# Edits to a minibinder against a DUF892 domain-containing protein

The target was a DUF892 domain-containing protein from Verrucomicrobiota.

Target sequence: MENSYSLARCRCFNIRAIAGAGEKIIVDLSVKALASYLNDHLAGSVAAIELLDHLIDEHKGHRFEKFLVDLRDDVHADQEVLQNLMRKLDLEESSVRKAGAWIVEKIGQAKIALSGDSVGLLQAMEALALGVTGKKLLWRALRTVEAELSQLQGIDLSRLEQRAADQFERVEKERLHLSREAFTSEEKT

Starting binder sequence: SPPVSPMRQAITQIILLIARSSGDPEVAARRMRKVSEAFAEYAASDNTDDDWDEYFDKVKEIFS

Computed backbone of the complex, before any changes:
Amino acid sequence: MENSYSLARCRCFNIRAIAGAGEKIIVDLSVKALASYLNDHLAGSVAAIELLDHLIDEHKGHRFEKFLVDLRDDVHADQEVLQNLMRKLDLEESSVRKAGAWIVEKIGQAKIALSGDSVGLLQAMEALALGVTGKKLLWRALRTVEAELSQLQGIDLSRLEQRAADQFERVEKERLHLSREAFTSEEKT
Amino acid sequence: SPPVSPMRQAITQIILLIARSSGDPEVAARRMRKVSEAFAEYAASDNTDDDWDEYFDKVKEIFS
Repeated sequence: MENSYSLARCRCFNIRAIAGAGEKIIVDLSVKALASYLNDHLAGSVAAIELLDHLIDEHKGHRFEKFLVDLRDDVHADQEVLQNLMRKLDLEESSVRKAGAWIVEKIGQAKIALSGDSVGLLQAMEALALGVTGKKLLWRALRTVEAELSQLQGIDLSRLEQRAADQFERVEKERLHLSREAFTSEEKT
Repeated sequence: SPPVSPMRQAITQIILLIARSSGDPEVAARRMRKVSEAFAEYAASDNTDDDWDEYFDKVKEIFS
């Protein structure tokens, strides 16, 4: 009988069980949904960092490099916040979605040059823009349950949401620049 | 069917980049087509975690 290790069962159920039988169902669902939601975002951040690391390696000395490094550092810092939150919630990172782990393996093994292909770079920026949008929505969603999750204390979710919005603007600026390069005959710089 | 989350869309875009980067252009085109077809099936589903896992199993098979 294990009742204290299961984060979802032990922590959330005990708090909500005082409120009665109807809330047991709500507590069970919200914990499972929260775990799934956070793990999806962790998997996405792992994939984004691997894509960024690959692009940085391919763009050393290029004008694009500083943007990639700065974005990668910001994404990594936000990933650490998510990882710390998941630890406080006693959620296993071993449930990181297989997609993230597979992507890391394939990008690392493939060593594929995206730098010489303007459409490929444009599509990479689109993937990053979607991922950062998802991160913004993550922080916004967590704000709605701050009163119910004490593990969110000390995390400035409004600042994290603004960080994601700023990251999106930086990605979008580069995406539009790359769109011009992809759809016109201009020489690479 | 519910909308696909931006995060799952982002992951799929990265999978398509990997497919596009296959060394043989004919292999790349086939992989991109098959990933797109698998994702369309997922997007038309209820988008559950089980549906996502089924989609990703197909992705792994496409690249095997």

All structures and outcomes below were computed predictions, and none was a laboratory measurement.

## Round 1: I15L, R20T and F63Y

For I15L, R20T and F63Y together, the predicted change in binding was a decrease, so the starting design remained the incumbent. Binder Leu15 (helix 1) and Tyr63 (helix 3) still lay against target Trp102, although binder Val59 no longer did. On helix 1, Arg20 had formed a salt bridge with target loop residue Asp117, whereas the short, neutral Thr20 found no stable partner. Losing that charge pair was a plausible cause, but it was not tested separately here.

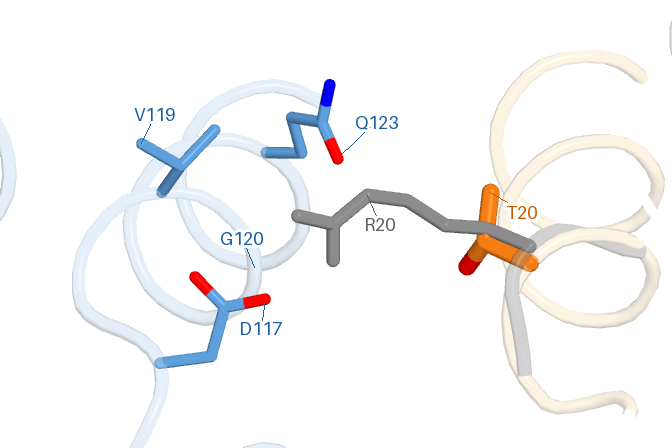
R20T with target Asp117 and Gln123, showing the old side chain in gray, the new one in orange and target residues in blue. In every panel, a dashed line is a polar contact in that particular model; the text counts only contacts that most of the models share.

## Round 2: L17F

Taken on its own, L17F appeared to disfavor predicted binding and was not kept. Leu17, on binder helix 1, had rested against target Gln123 and Ala124. The phenyl ring kept Ala124, left Gln123 and reached Leu51, Leu114 and Gly120. The wider reach brought no benefit, perhaps because a rigid ring fitted this surface less well than leucine.

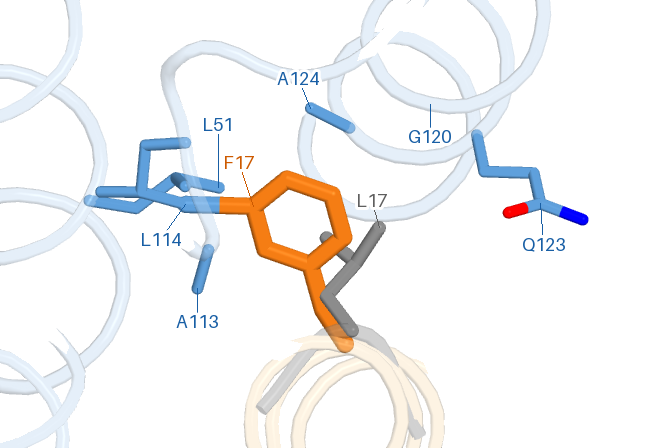
L17F with target Leu51, Leu114, Gly120, Gln123 and Ala124.

## Round 3: F56Q

Introducing F56Q gave no appreciable shift in predicted binding, and the incumbent stood. Phe56, on binder helix 3, had covered target Lys98, Ala99 and Trp102, of which glutamine retained only Ala99. Binder Pro6 and Ile14 gained contacts with target Gly134 and Ile107, respectively. Either these compensated or the aromatic ring had contributed little.

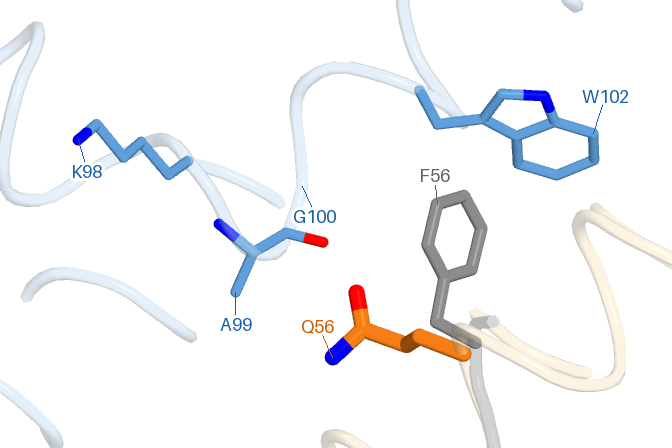
F56Q with target Lys98, Ala99 and Trp102.

## Round 4: R20L, F56L and F63L

Predicted binding went down with R20L, F56L and F63L, and the set was dropped. The variant could not be placed reliably on the target, so its contacts were unknown. Leu20 lacked the charge to pair with target Asp117, and the other edits removed two aromatic rings that had met target Trp102. Their separate effects were unresolved.

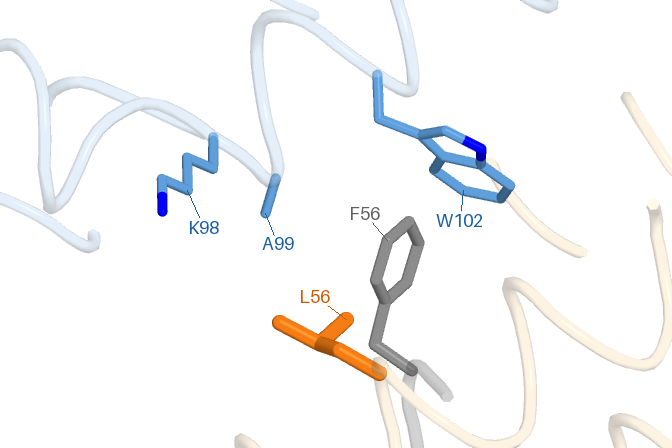
F56L with target Lys98, Ala99 and Trp102.

## Round 5: D53S

The D53S variant showed a gain in predicted binding and became the incumbent. The edit removed a negative charge from binder helix 3, but neither aspartate nor serine touched the target consistently. The contacts did not explain the gain.

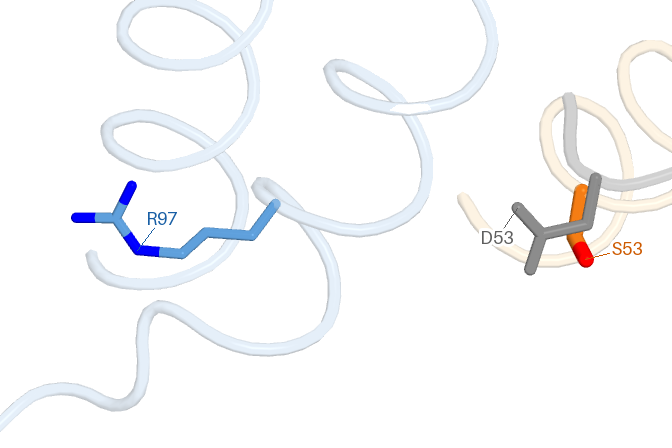
D53S with target Arg97.

## Round 6: L17F, F56L and V59Y

With L17F, F56L and V59Y, predicted binding weakened sharply, and no dependable binding mode emerged. In the incumbent, which was retained, Leu17 met target Leu51, Gln123 and Ala124, while helix 3 residues Phe56 and Val59 both touched target Trp102. L17F had already been unfavorable alone, and a bulky tyrosine at 59 may have added crowding.

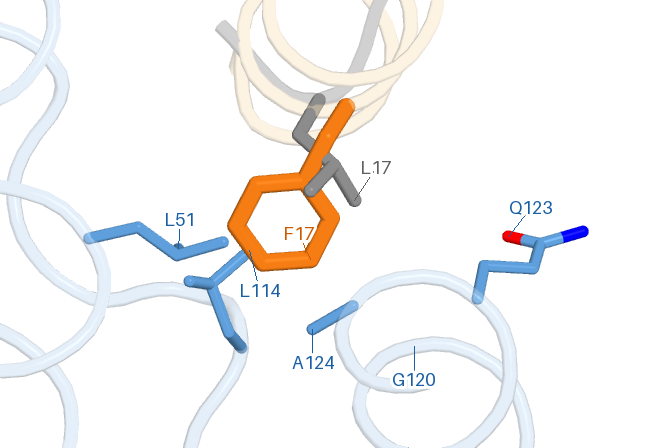
L17F with target Leu51, Gln123 and Ala124.

## Round 7: R8L, R20H and F63M

The computed change in binding for R8L, R20H and F63M was a large decrease, and the edits were discarded. The variant's position on the target was uncertain. Helix 1 residues Arg8 and Arg20 had paired with target Asp40 and Asp117, roles poorly suited to leucine and a mostly neutral histidine. Removing both charges plausibly hurt, though replacing the Phe63 ring beside target Trp102 could also have contributed.

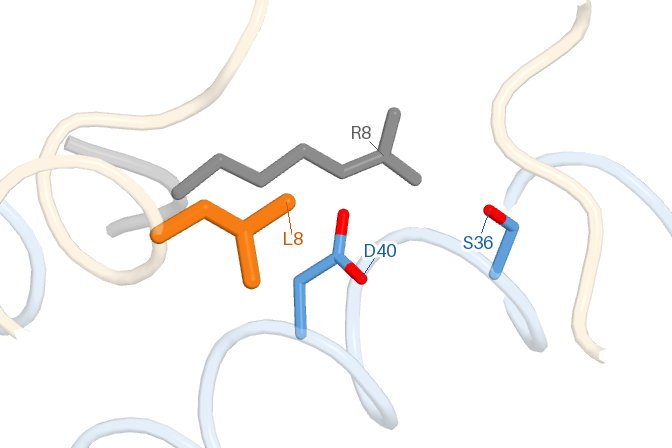
R8L with target Ser36 and Asp40.

## Round 8: R20D

By itself, R20D was predicted to disfavor binding and was not carried forward. The salt bridge to target Asp117 disappeared, and Asp20 only grazed target Gln123. Binder Leu17 also lost its contact with target Leu51. This single edit supported the inference that the acidic Asp117 was best met by a long, positively charged side chain.

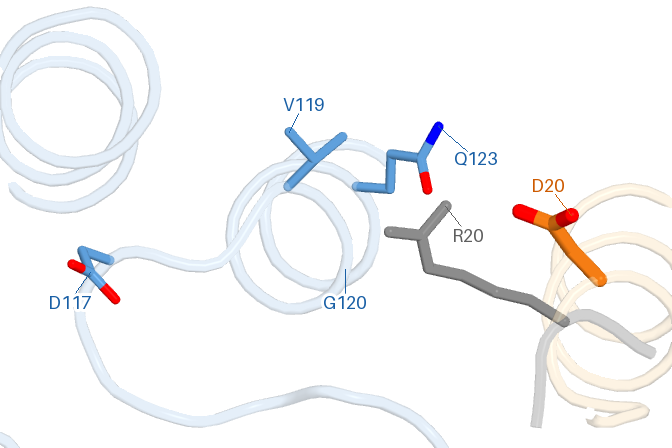
R20D with target Asp117 and Gln123.

## Round 9: I18M

Introducing I18M brought a steep decline in modelled binding, leaving the incumbent unchanged. Ile18, on binder helix 1, had nestled against target Lys106 and Ile107. Methionine kept both and added Trp102, but binder Leu17 lost target Leu51 and binder Ser21 lost target Ile112. The longer, flexible side chain may have unsettled neighbors that the compact, branched isoleucine allowed to sit closely.

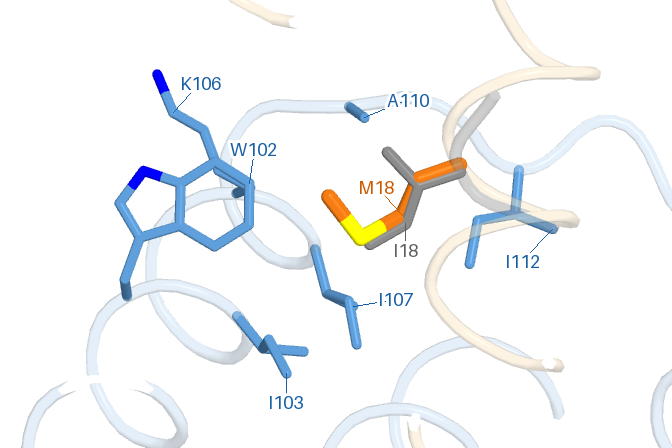
I18M with target Trp102, Lys106, Ile107 and Ile112.

## Round 10: R8I, I18P and W52F

Predicted binding fell markedly with R8I, I18P and W52F, and none was kept. No trustworthy complex was obtained. Ile8 could not reproduce the salt bridge to target Asp40, which binder Trp52 on helix 3 had only brushed. Proline, lacking a backbone amide hydrogen, may also have distorted helix 1 where Ile18 had met target Lys106 and Ile107.

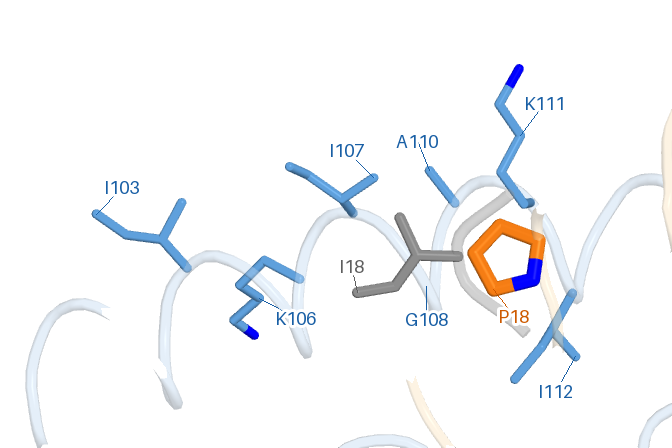
I18P with target Lys106 and Ile107.

## Round 11: A10G, Q13K and K34E

The variant carrying A10G, Q13K and K34E gained in predicted binding and replaced the incumbent. On helix 1, Gln13 had rested on target Ala127. Lys13 lay along Glu126, Ala127 and Leu130 and formed a salt bridge with Glu126, using both its hydrocarbon stem and its charged tip. Gly10 only skimmed target Ala127 and Leu130, where Ala10 had sat against Leu130. Position 34, on helix 2, had no lasting target contact before or after. The salt bridge was the likeliest explanation, although Q13K was not isolated.

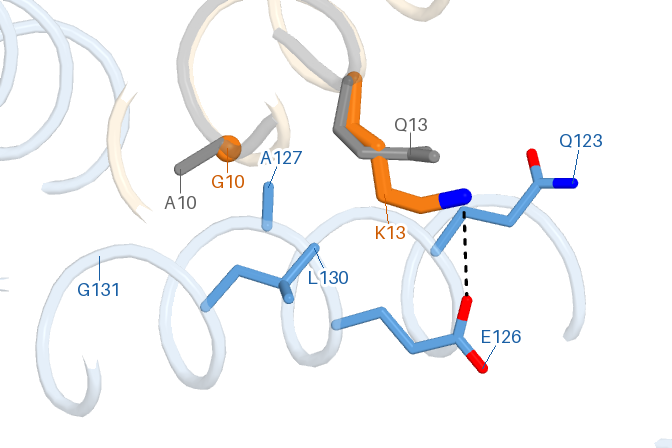
Q13K and A10G with target Glu126, Ala127 and Leu130.

## Round 12: M32Q, S53D and F63L

With M32Q, S53D and F63L, predicted binding improved, and the variant became the incumbent. Leu63 preserved the contact with target Trp102 and added a backbone hydrogen bond to target Lys106, while binder Ile15 and Ile18 lost target Ile103. Neither position 32 (helix 2) nor position 53 engaged the target steadily. S53D reversed round 5, so serine was not needed for this gain. No edit could be credited individually, and F63L had also appeared in the unfavorable set of round 4.

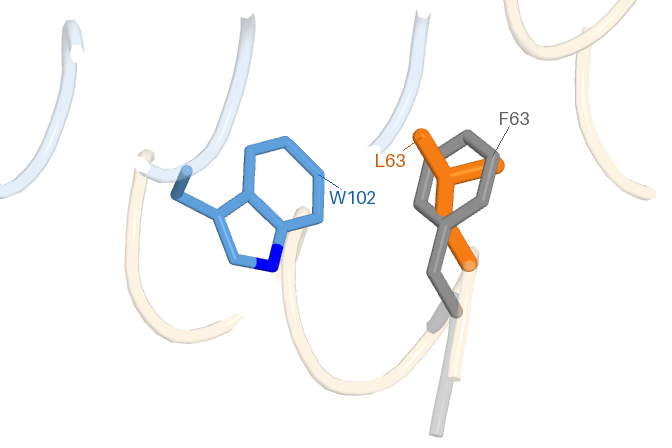
F63L with target Trp102.

## Round 13: R20Y

The predicted change in binding for R20Y was a decrease, so Arg20 was retained. Tyrosine leaned on target Leu114 and hydrogen-bonded to Asp117. A neutral hydrogen bond and added nonpolar contact apparently did not make up for the arginine salt bridge, consistent with round 8.

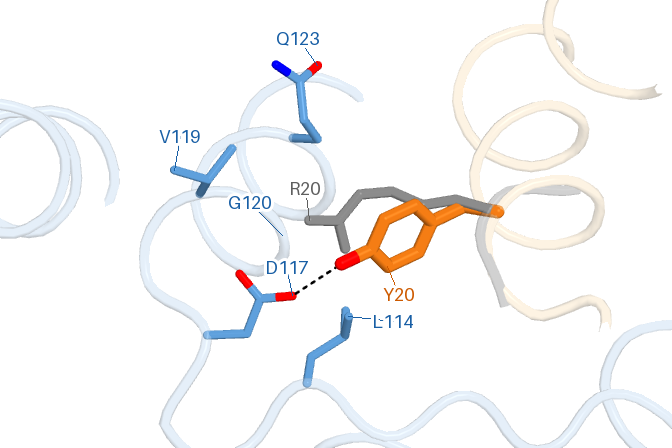
R20Y with target Leu114 and Asp117.

## Round 14: P6G, R20M and L63V

Taken together, P6G, R20M and L63V appeared to disfavor predicted binding strongly and were dropped. The modelled placement was unreliable. Glycine removed the Pro6 ring, which had met target Thr133 and Leu137 from helix 1. Methionine offered no charge to target Asp117, and valine shortened the side chain facing target Trp102. Any of these could have contributed.

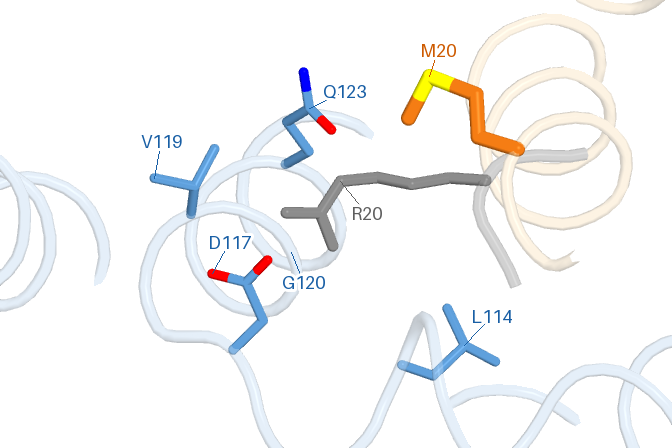
R20M with target Leu114 and Asp117.

## Round 15: M7F, L17V and I18L

Introducing M7F, L17V and I18L produced a large decline in predicted binding, with no well-defined complex, and the incumbent stood. All three edits reshaped the nonpolar face of helix 1. Met7 had lain against target His41, Gly44, Gly131 and Gly134, Leu17 had reached target Leu51, and Ile18 had met target Lys106 and Ile107. The new residues were all hydrophobic too, suggesting that shape mattered somewhere among these positions.

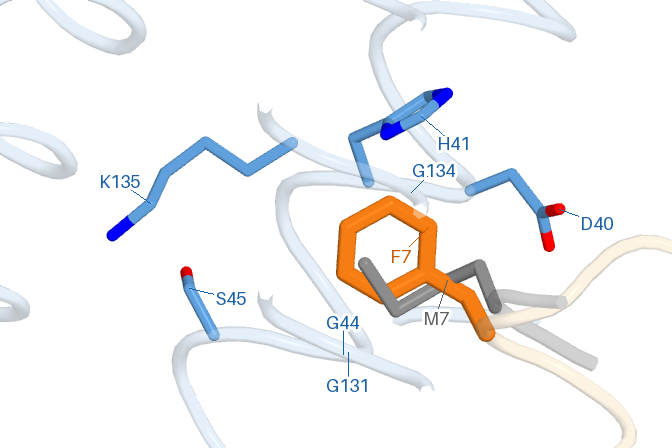
M7F with target His41, Gly44, Gly131 and Gly134.

## Round 16: M7F, K13L and S21A

Predicted binding dropped substantially with M7F, K13L and S21A, and the set was not kept. Phe7 retained the methionine's contacts and added target Lys135. Leu13 still lay along target Glu126, Ala127 and Leu130 but could not form the salt bridge. Ala21, on helix 1, touched target Ala110 and Ile112 but lacked the backbone-to-backbone hydrogen bond that Ser21 had made with Ile112. Binder Gln9 and Leu17 also lost target Leu130 and Leu51, respectively. The missing polar links may have mattered, but the edits were not separated.

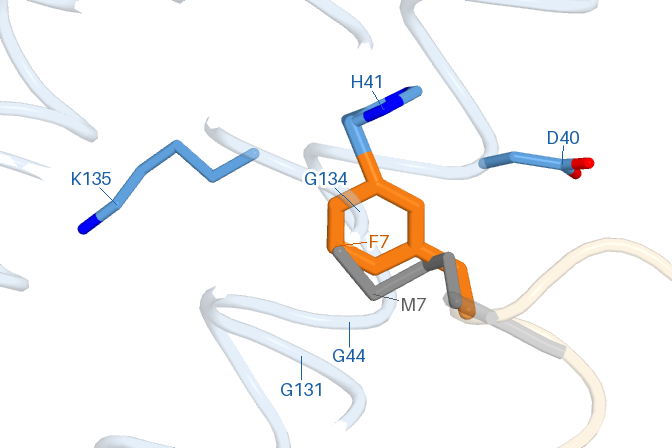
M7F with target His41, Gly44, Gly131, Gly134 and Lys135.

## Round 17: K13I

The K13I variant showed a loss in predicted binding relative to the incumbent, so Lys13 stayed. Isoleucine touched target Gln123, Glu126 and Ala127 but gave up Leu130 and the salt bridge. Binder Gln9 and Leu17 lost the same contacts as in round 16. This isolated edit suggested that nonpolar contact alone could not replace lysine's reach and charge.

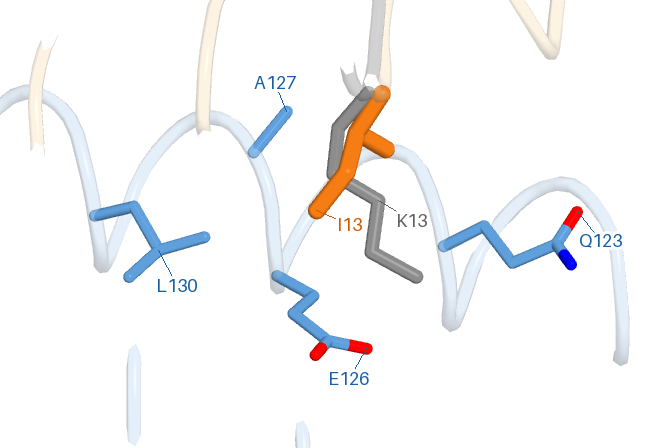
K13I with target Gln123, Glu126, Ala127 and Leu130.

## Round 18: S21P, D49E and L63K

With S21P, D49E and L63K, predicted binding weakened greatly, and the edits were discarded. The variant had no reliable placement. Proline may have disturbed the backbone that bonded to target Ile112. Glutamate lengthened the helix 3 side chain that had hydrogen-bonded to target Ser36, and Lys63 introduced a positive charge where leucine had met target Trp102 and Lys106. The individual effects remained unknown.

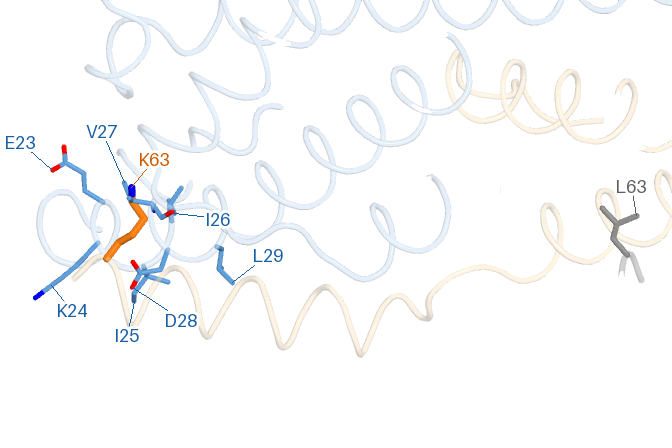
L63K laid onto the earlier design's pose, with target residues Glu23 to Leu29.

## Final design

The best design was that of round 12, which differed from the start by A10G, Q13K, M32Q, K34E and F63L. Its predicted binding was far better than the starting design's, and its interface was modelled with confidence.

Final binder sequence: SPPVSPMRQGITKIILLIARSSGDPEVAARRQREVSEAFAEYAASDNTDDDWDEYFDKVKEILS

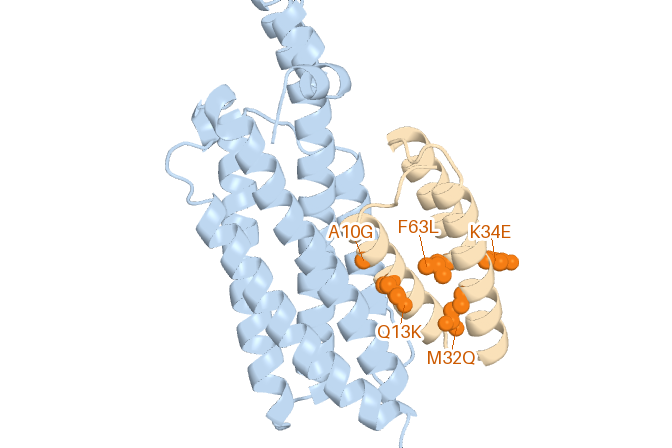
The final complex, with the target in pale blue, the binder in pale orange and side chains that differ from the start as orange spheres.

## What the predictions favored

The predictions favored long, basic side chains on binder helix 1 opposite the target's acids. Single edits supported Arg20 at Asp117 and Lys13 at Glu126, whereas Arg8 at Asp40 was changed only in combinations.

They also favored a closely fitted aliphatic face, with binder Leu17 against target Leu51, Gln123 and Ala124, and binder Ile18 against target Lys106 and Ile107. Binder Met7, Ile11 and Ile14 extended this face over target Gly44 and Ala47, while Ser21 made a backbone hydrogen bond with target Ile112. On helix 3, binder Phe56, Val59, Lys60 and Leu63 surrounded target Trp102, with position 56 tolerating glutamine and position 63 needing no aromatic ring.

The predictions argued against losing the charge at 13 or 20, placing phenylalanine at 17 or methionine at 18, and, on evidence from combined edits only, introducing proline at 18 or 21.